Client: My target is a SPOR domain-containing protein from Bacillota: MKKKGMLIFTFLMLLCNTLTMYYVNRALKQEINIYVVQVGRYKEKANAENTMKQIEELGYKSSMYQDQEYVVITDIFIKQKEAHQQAKEIAEKGNTCVVKEYFIDDRYQENIEKKEYNAIYQFLKTN

My starting design is a 63-residue minibinder: QSFSEDQELILEDSAELAYSKDPKAKEHARRKIANAYRQELEEEEPNPAFLFILEYLQFIALQ

Modelled complex:
């Protein structure tokens, strides 16, 4: 009696949790996680440009966008492991960097996979 | 339970955020978990243990 009631209760709890997850995930905006390898933020554009030259001498492509400061990045990844691996490589070569996580509309997934970041920079300026 | 490196990172980061008392951290968790869940459902062989843990963490993040 009590064992059968507990099994039924456990099953109902699991079912409720699954239904809750399904409903919540359908209500949320269609986004993906992206991981940006940020090398530095600078108040002066010349300092950001100097950093870009240093990074390019190490063999990485770099880009710059501006929000309140000039932000230097190397790459944008969909997979967190890949972003952390690149950040580790750059740090071992003497440059500090961080991996920044963003939520972006899933329409941009193909742009990231093709390494076409220009549209992404407009998003990053406002986020 | 066999998880890829990316799945392990997702679970670790999501759990830390989901159990936070900061409402912004919980919102971050909910968005991250939802993205991971939808992506996993699109796989040819979704990992049911990964999906189950994501469901649990989303419940925690909603508290």
């Amino acid at each position: 009696m009590k064992k059968k009631g507990m099994l039924i209760f456990t099953f109902l709890m699991l079912l409720c949790n699954t239904l809750t997850m399904y409903y919540v995930n359908r209500a949320l905006k269609q986004e993906i996680n992206i991981y940006v390898v940020q090398v530095g933020r600078y108040k002066e554009k010349a300092n950001a440009e100097n950093t870009m030259k240093q990074i390019e001498e190490l063999g990485y492509k770099s880009s710059m966008y501006q929000d309140q400061e000039y932000v230097v990045i190397t790459d944008i990844f969909i997979k967190q492991k890949e972003a952390h691996q690149q950040a580790k490589e750059i740090a071992e070569k003497g440059n500090t960097c961080v991996v920044k996580e963003y939520f972006i509309d899933d329409r941009y997934q193909e742009n990231i996979e093709k390494k076409e970041y220009n549209a992404i920079y407009q998003f990053l300026k406002t986020n | 339970q066999s998880f890829s490196e990316d799945q392990e990172l997702i679970l670790e980061d999501s759990a830390e955020l989901a159990y936070s008392k900061d409402p912004k951290a919980k919102e971050h968790a909910r968005r991250k978990i939802a993205n991971a869940y939808r992506q996993e459902l699109e796989e040819e062989e979704p990992n049911p243990a990964f999906l189950f843990i994501l469901e649990y963490l989303q419940f925690i993040a909603l508290q």

How does it sit on the target?

Consultant: All the structures and binding effects we discuss are computed predictions, not measurements. Binder helix 1 meets target Gln80 and Lys81. On helix 2, His28, Arg31 and Lys32 gather around target Phe103, with Arg31 and Lys32 forming salt bridges to target Glu31 and Glu101, respectively. Helix 3 lies along the target helix bearing Leu14, Met21 and Val24.

Client: Is a candidate with arginine 31 to leucine, leucine 54 to lysine, glutamate 55 to phenylalanine and phenylalanine 59 to histidine likely to hurt the interaction?

Consultant: Yes, it is predicted to hurt badly, and no reliable binding arrangement emerges. Leucine cannot keep Arg31's salt bridge to target Glu31, while the other mutations alter helix 3 near target Asn17 and Met21. The blame cannot be divided among them.

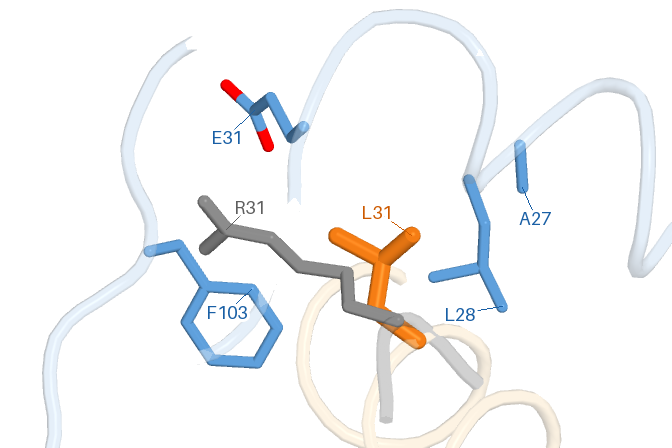
Arginine 31 to leucine near target Leu28, Glu31 and Phe103, with the old side chain gray, the new one orange and target residues blue. Only one of the repeated predictions is pictured each time, with dashes for its possible hydrogen bonds; the description keeps to bonds found in a majority of the models.

Client: What's the verdict on alanine 34 to methionine with glutamine 39 to arginine?

Consultant: Favorable: stronger predicted binding. On helix 2, Ala34 only grazes target Asn25 and Leu28, whereas methionine rests against both, plus Met21 and Val24. Arg39 hydrogen-bonds to the backbone of target Ile78, where glutamine has no lasting contact. Either longer side chain could explain the gain, and both carry forward in the current lead.

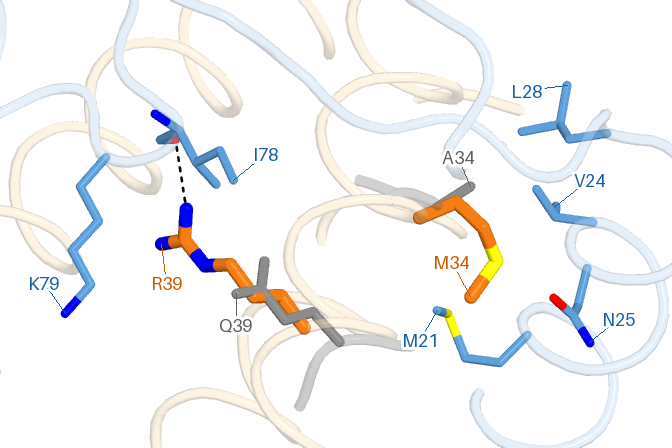
Alanine 34 to methionine and glutamine 39 to arginine, with target Met21, Val24, Asn25, Leu28 and Ile78.

Client: Does a candidate with leucine 9 to threonine, aspartate 13 to glutamate, arginine 31 to alanine and arginine 38 to valine outperform the current lead?

Consultant: No, it is predicted to underperform severely, with no dependable placement. Alanine cannot pair with target Glu31, and valine cannot reproduce Arg38's hydrogen bonds to target Asn25 and the Lys29 backbone. The helix 1 mutations may also disturb contacts with target Gln80.

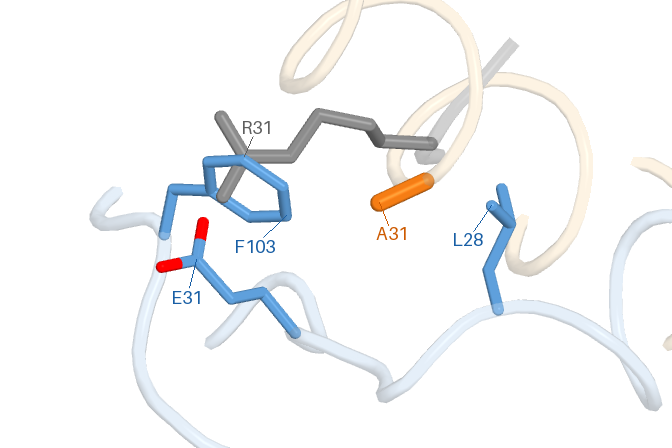
Arginine 31 to alanine beside target Leu28, Glu31 and Phe103.

Client: Should tyrosine 37 to valine be considered a downgrade?

Consultant: Yes, a large predicted downgrade. Tyr37, on helix 2, leans against target Met21, while valine makes no consistent contact. Binder Met34 also loses target Val24. New hydrogen bonds elsewhere don't compensate, which suggests that the ring's reach over this hydrophobic patch matters.

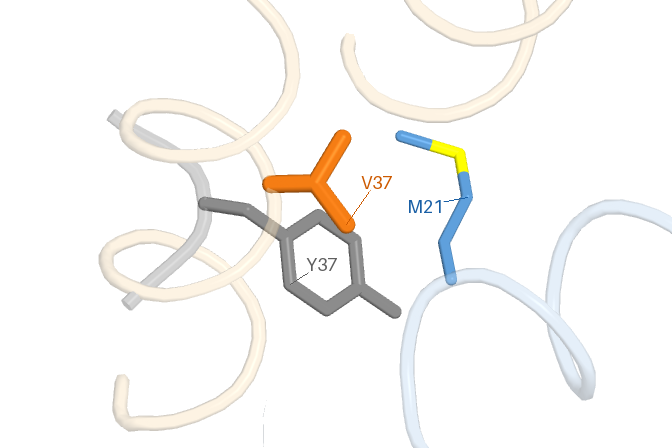
Tyrosine 37 to valine beside target Met21.

Client: What consequence does arginine 31 to glutamate with phenylalanine 52 to tryptophan have?

Consultant: Predicted binding becomes far weaker, and the binder's position is uncertain. A negative charge now replaces the positive partner of target Glu31, so repulsion is plausible. Tryptophan also adds bulk where helix 3 meets target Leu14, though its share is unknown.

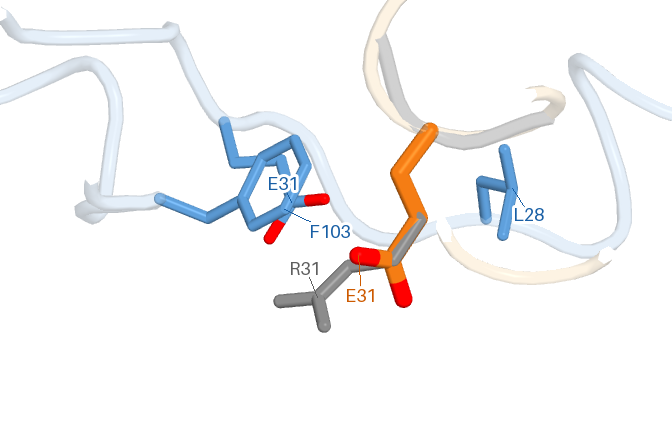
Arginine 31 to glutamate, overlaid on the earlier design's pose, with target Leu28, Glu31 and Phe103.

Client: Would a candidate with glutamate 5 to serine, arginine 30 to valine, arginine 31 to tyrosine and arginine 38 to glutamate bind better or worse?

Consultant: Much worse, in the prediction, with no convincing complex. It removes the binder's salt-bridge partners for target Lys81 and Glu31, and reverses the charge of Arg38, a hydrogen-bond donor to target Asn25. Those polar losses probably add up. Binder Arg30 has only glancing contacts to lose.

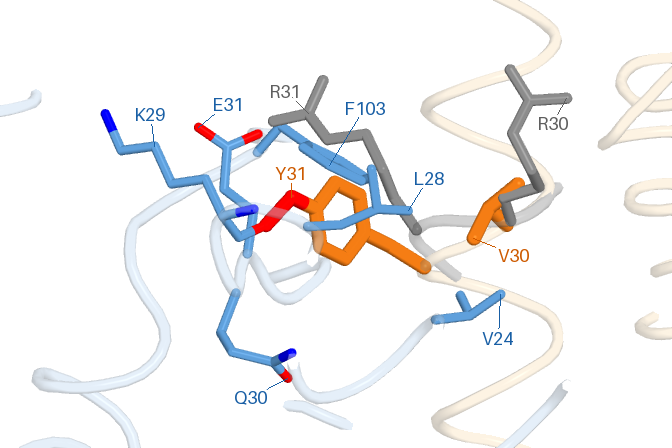
Arginine 31 to tyrosine and arginine 30 to valine, with target Val24, Leu28, Glu31 and Phe103.

Client: Is arginine 31 to leucine alone likely to hurt?

Consultant: Yes, the predicted damage is large, and this mutation alone leaves the binder without a trustworthy fit. Arg31 lies against target Leu28 and Phe103 while its charged tip pairs with target Glu31. Leucine offers hydrophobic surface but neither the reach nor the charge, which apparently matter here.

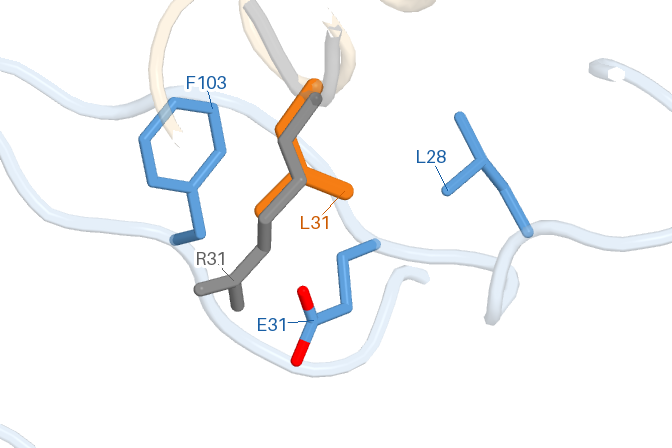
Arginine 31 to leucine beside target Leu28, Glu31 and Phe103.

Client: What's the verdict on lysine 32 to leucine?

Consultant: Unfavorable: weaker predicted binding. From helix 2, Lys32 hydrogen-bonds to target Tyr35, pairs with Glu101 and rests on Phe103. Leucine merely brushes them, and binder Asp6 loses its hydrogen bond to the target's Lys81 backbone. This site seems to want a positive tip on a long side chain.

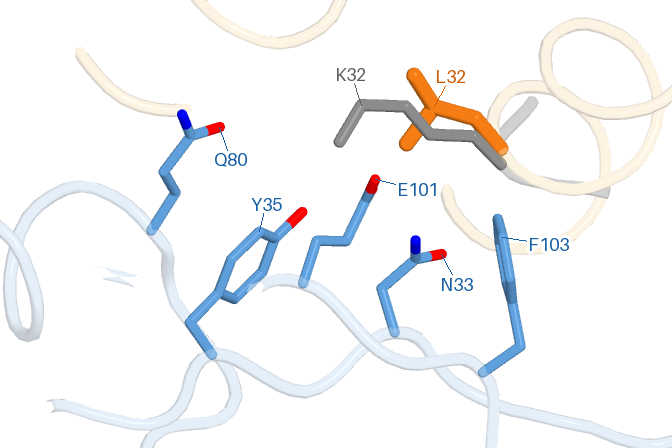
Lysine 32 to leucine among target Asn33, Tyr35, Glu101 and Phe103.

Client: Does glutamate 55 to tryptophan outperform the current lead?

Consultant: No, it is predicted to underperform. On helix 3, tryptophan keeps glutamate's contacts with target Asn17 and Met21, reaches Leu14, and adds hydrogen bonds to Asn17 and Thr18. However, binder Arg31 and Met34 both lose target Leu28, and binder Arg38 changes hydrogen-bond partners. The bulky ring may gain local contact at the expense of helix 2's fit.

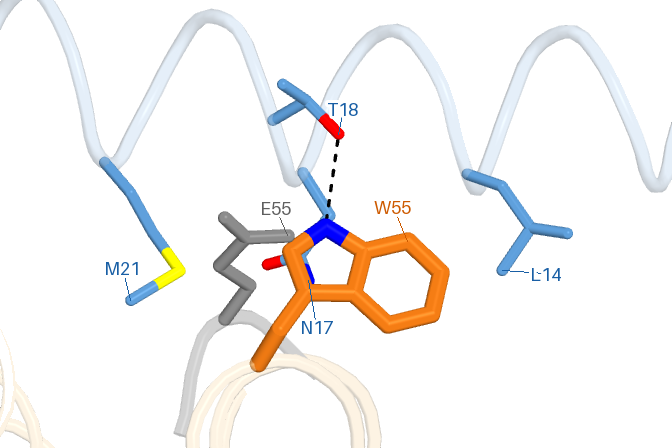
Glutamate 55 to tryptophan with target Leu14, Asn17, Thr18 and Met21.

Client: Is a candidate with glutamate 5 to serine, lysine 32 to alanine, phenylalanine 52 to aspartate and glutamate 55 to phenylalanine a downgrade?

Consultant: Yes, a steep predicted downgrade, without a credible docking position. Alanine strips away Lys32's link to target Glu101, serine cannot form a salt bridge with target Lys81, and aspartate brings charge beside hydrophobic target Leu14. The earlier leucine result makes losing Lys32 a suspect, though others may contribute.

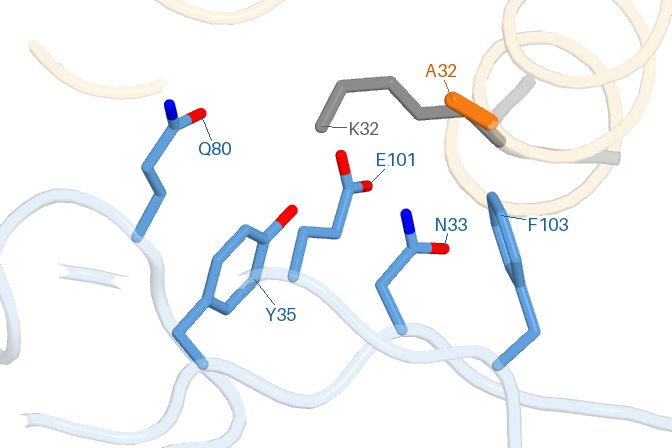
Lysine 32 to alanine near target Tyr35, Glu101 and Phe103.

Client: What does arginine 31 to proline with tyrosine 37 to methionine do to binding?

Consultant: It becomes much weaker in the prediction, and the complex is poorly defined. Proline gives up the salt bridge to target Glu31 and, lacking a backbone amide hydrogen, may distort helix 2. The aromatic ring against target Met21 disappears too.

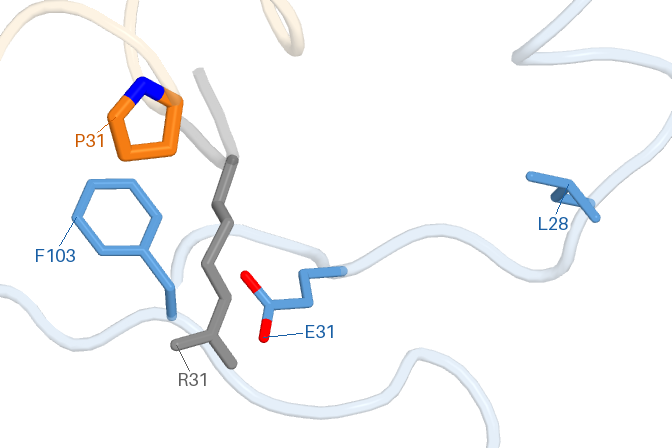
Arginine 31 to proline beside target Leu28, Glu31 and Phe103.

Client: Would leucine 9 to glutamate with arginine 31 to phenylalanine bind better or worse?

Consultant: Far worse, by prediction, with no reliable placement. Phenylalanine might suit target Phe103, but cannot complement the charge of target Glu31. On helix 1, glutamate replaces the hydrophobic surface that Leu9 lays against target Gln80 and Lys81, possibly a further cost.

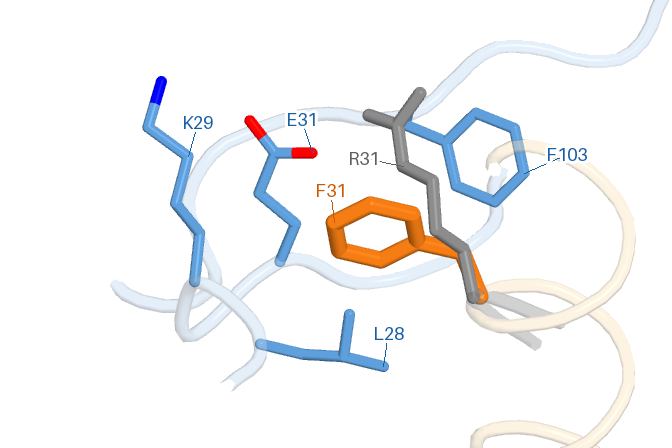
Arginine 31 to phenylalanine near target Leu28, Lys29, Glu31 and Phe103.

Client: Are aspartate 6 to glutamate, arginine 30 to histidine, lysine 32 to glutamate and tyrosine 37 to arginine together likely to hurt?

Consultant: Yes, they are expected to hurt greatly, leaving the binding geometry unresolved. Binder Glu32 would probably repel target Glu101, and Arg37 would bring charge to target Met21. Lengthening Asp6 could also upset its hydrogen bonds to the target backbone at Gln80 and Lys81.

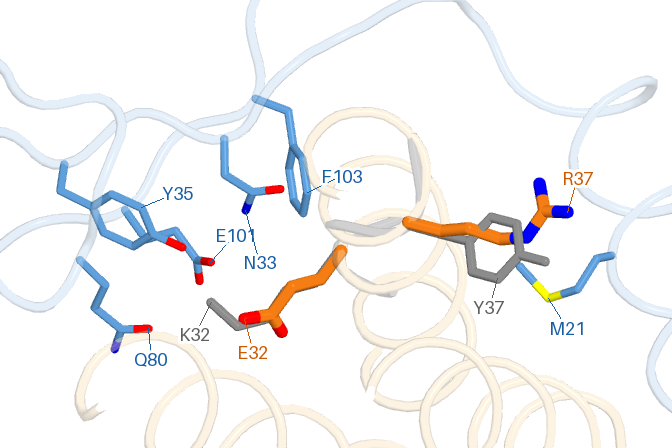
Lysine 32 to glutamate and tyrosine 37 to arginine, overlaid on the earlier design's pose, with target Met21, Tyr35, Glu101 and Phe103.

Client: What's the verdict on glutamine 58 to methionine?

Consultant: Favorable: stronger computed binding, so this candidate becomes the current lead. On helix 3, glutamine touches target Thr20, Met21 and Val24, while methionine keeps only Met21 and Val24. A nonpolar side chain probably matches those hydrophobic neighbors better than an amide does. Elsewhere, binder Arg38 gains a hydrogen bond to target Gln30, although Arg31 loses target Leu28.

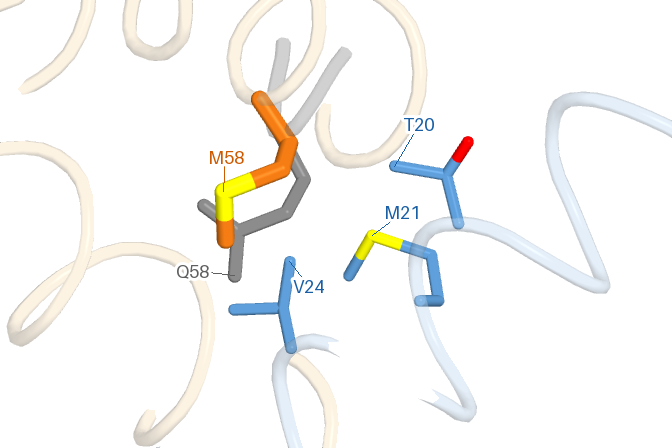
Glutamine 58 to methionine with target Thr20, Met21 and Val24.

Client: Does leucine 62 to aspartate outperform that lead?

Consultant: No, it is predicted to fall far short. Near the end of helix 3, Leu62 covers target Val24, whereas aspartate meets target Thr20 instead. Binder Asn35 also loses its contacts with target Glu31 and Asn33. A short, charged side chain seems poorly suited to this hydrophobic patch.

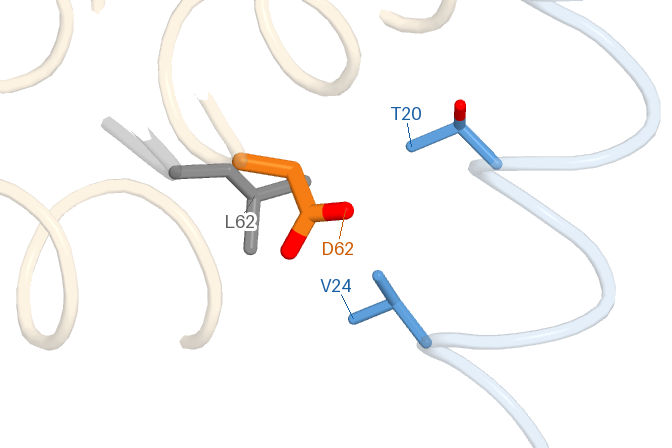
Leucine 62 to aspartate near target Thr20 and Val24.

Client: Should I consider isoleucine 10 to threonine, leucine 17 to lysine, glutamate 42 to lysine and isoleucine 53 to methionine, taken together, a downgrade?

Consultant: No, a predicted upgrade, and all four join the current lead. Position 10, on helix 1, only skims target Gln80 before and after, and the others, spread over the three helices, make no sustained target contact. Binder Lys32 gains a hydrogen bond to target Gln80 as Asp13 loses its own, and binder Glu5 loses its salt bridge. These mixed shifts don't explain the improvement.

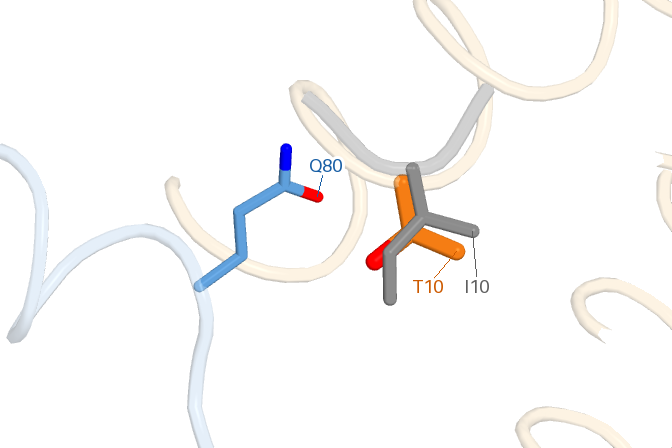
Isoleucine 10 to threonine beside target Gln80.

Client: What consequence does glutamate 5 to glutamine have?

Consultant: Essentially none; predicted binding is about the same. Both side chains lie against target Lys81 from helix 1. With the salt bridge already absent, the charge apparently contributes little. The current lead keeps Glu5.

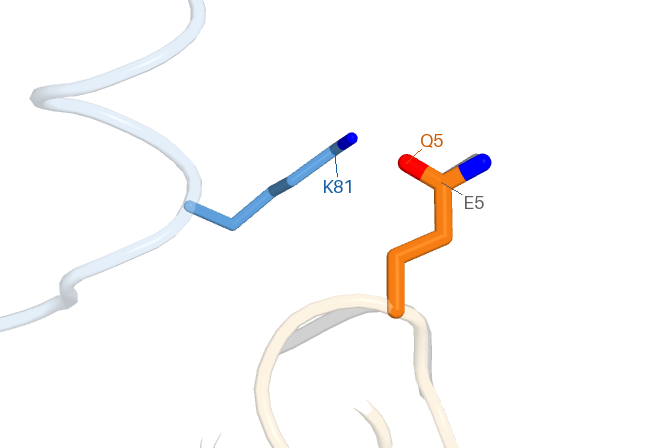
Glutamate 5 to glutamine beside target Lys81.

Client: Would glutamate 5 to aspartate bind better or worse?

Consultant: Neither; it is expected to bind about as well. The shorter acid still touches target Lys81, suggesting some tolerance for length here. The current lead stays.

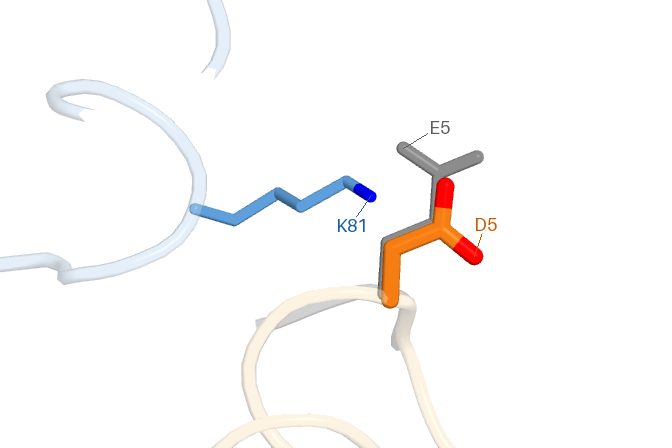
Glutamate 5 to aspartate beside target Lys81.

Client: Which design comes out best overall?

Consultant: The one carrying Thr10, Lys17, Met34, Arg39, Lys42, Met53 and Met58. It is predicted to bind far better than the starting design, with a confidently modelled interface. Its sequence is: QSFSEDQELTLEDSAEKAYSKDPKAKEHARRKIMNAYRRELKEEEPNPAFLFMLEYLMFIALQ

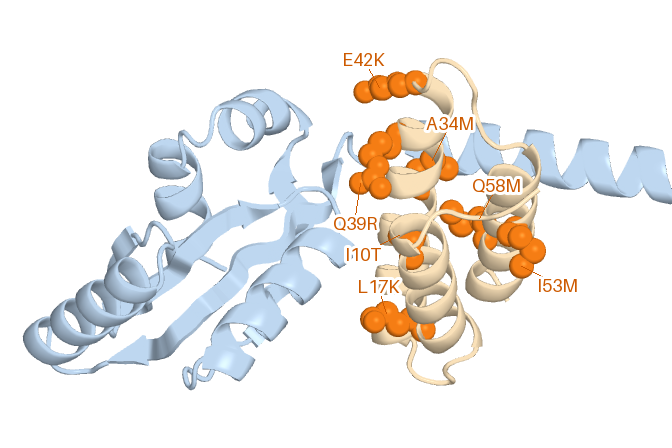
The whole final complex, with the target pale blue, the binder pale orange and side chains that differ from the start as orange spheres.

Client: What does this target want from a binder?

Consultant: The predictions favor long, positive side chains at binder positions 31 and 32, pairing with target Glu31 and Glu101 while lying against Phe103. They also favor hydrophobic cover for target Met21, Val24 and Leu28, supplied by binder Tyr37, Met58, Leu62 and probably Met34, whose benefit is not separated from that of Arg39. Around these, the best design keeps hydrogen bonds from binder Asp6, Asn35 and Arg38, while position 5 accepts glutamate, glutamine or aspartate.

They argue against removing the positive charge at binder position 31 or 32, shrinking Tyr37 to valine, or putting aspartate at 62. They also disfavor tryptophan at 55, where added local contact comes with losses along helix 2.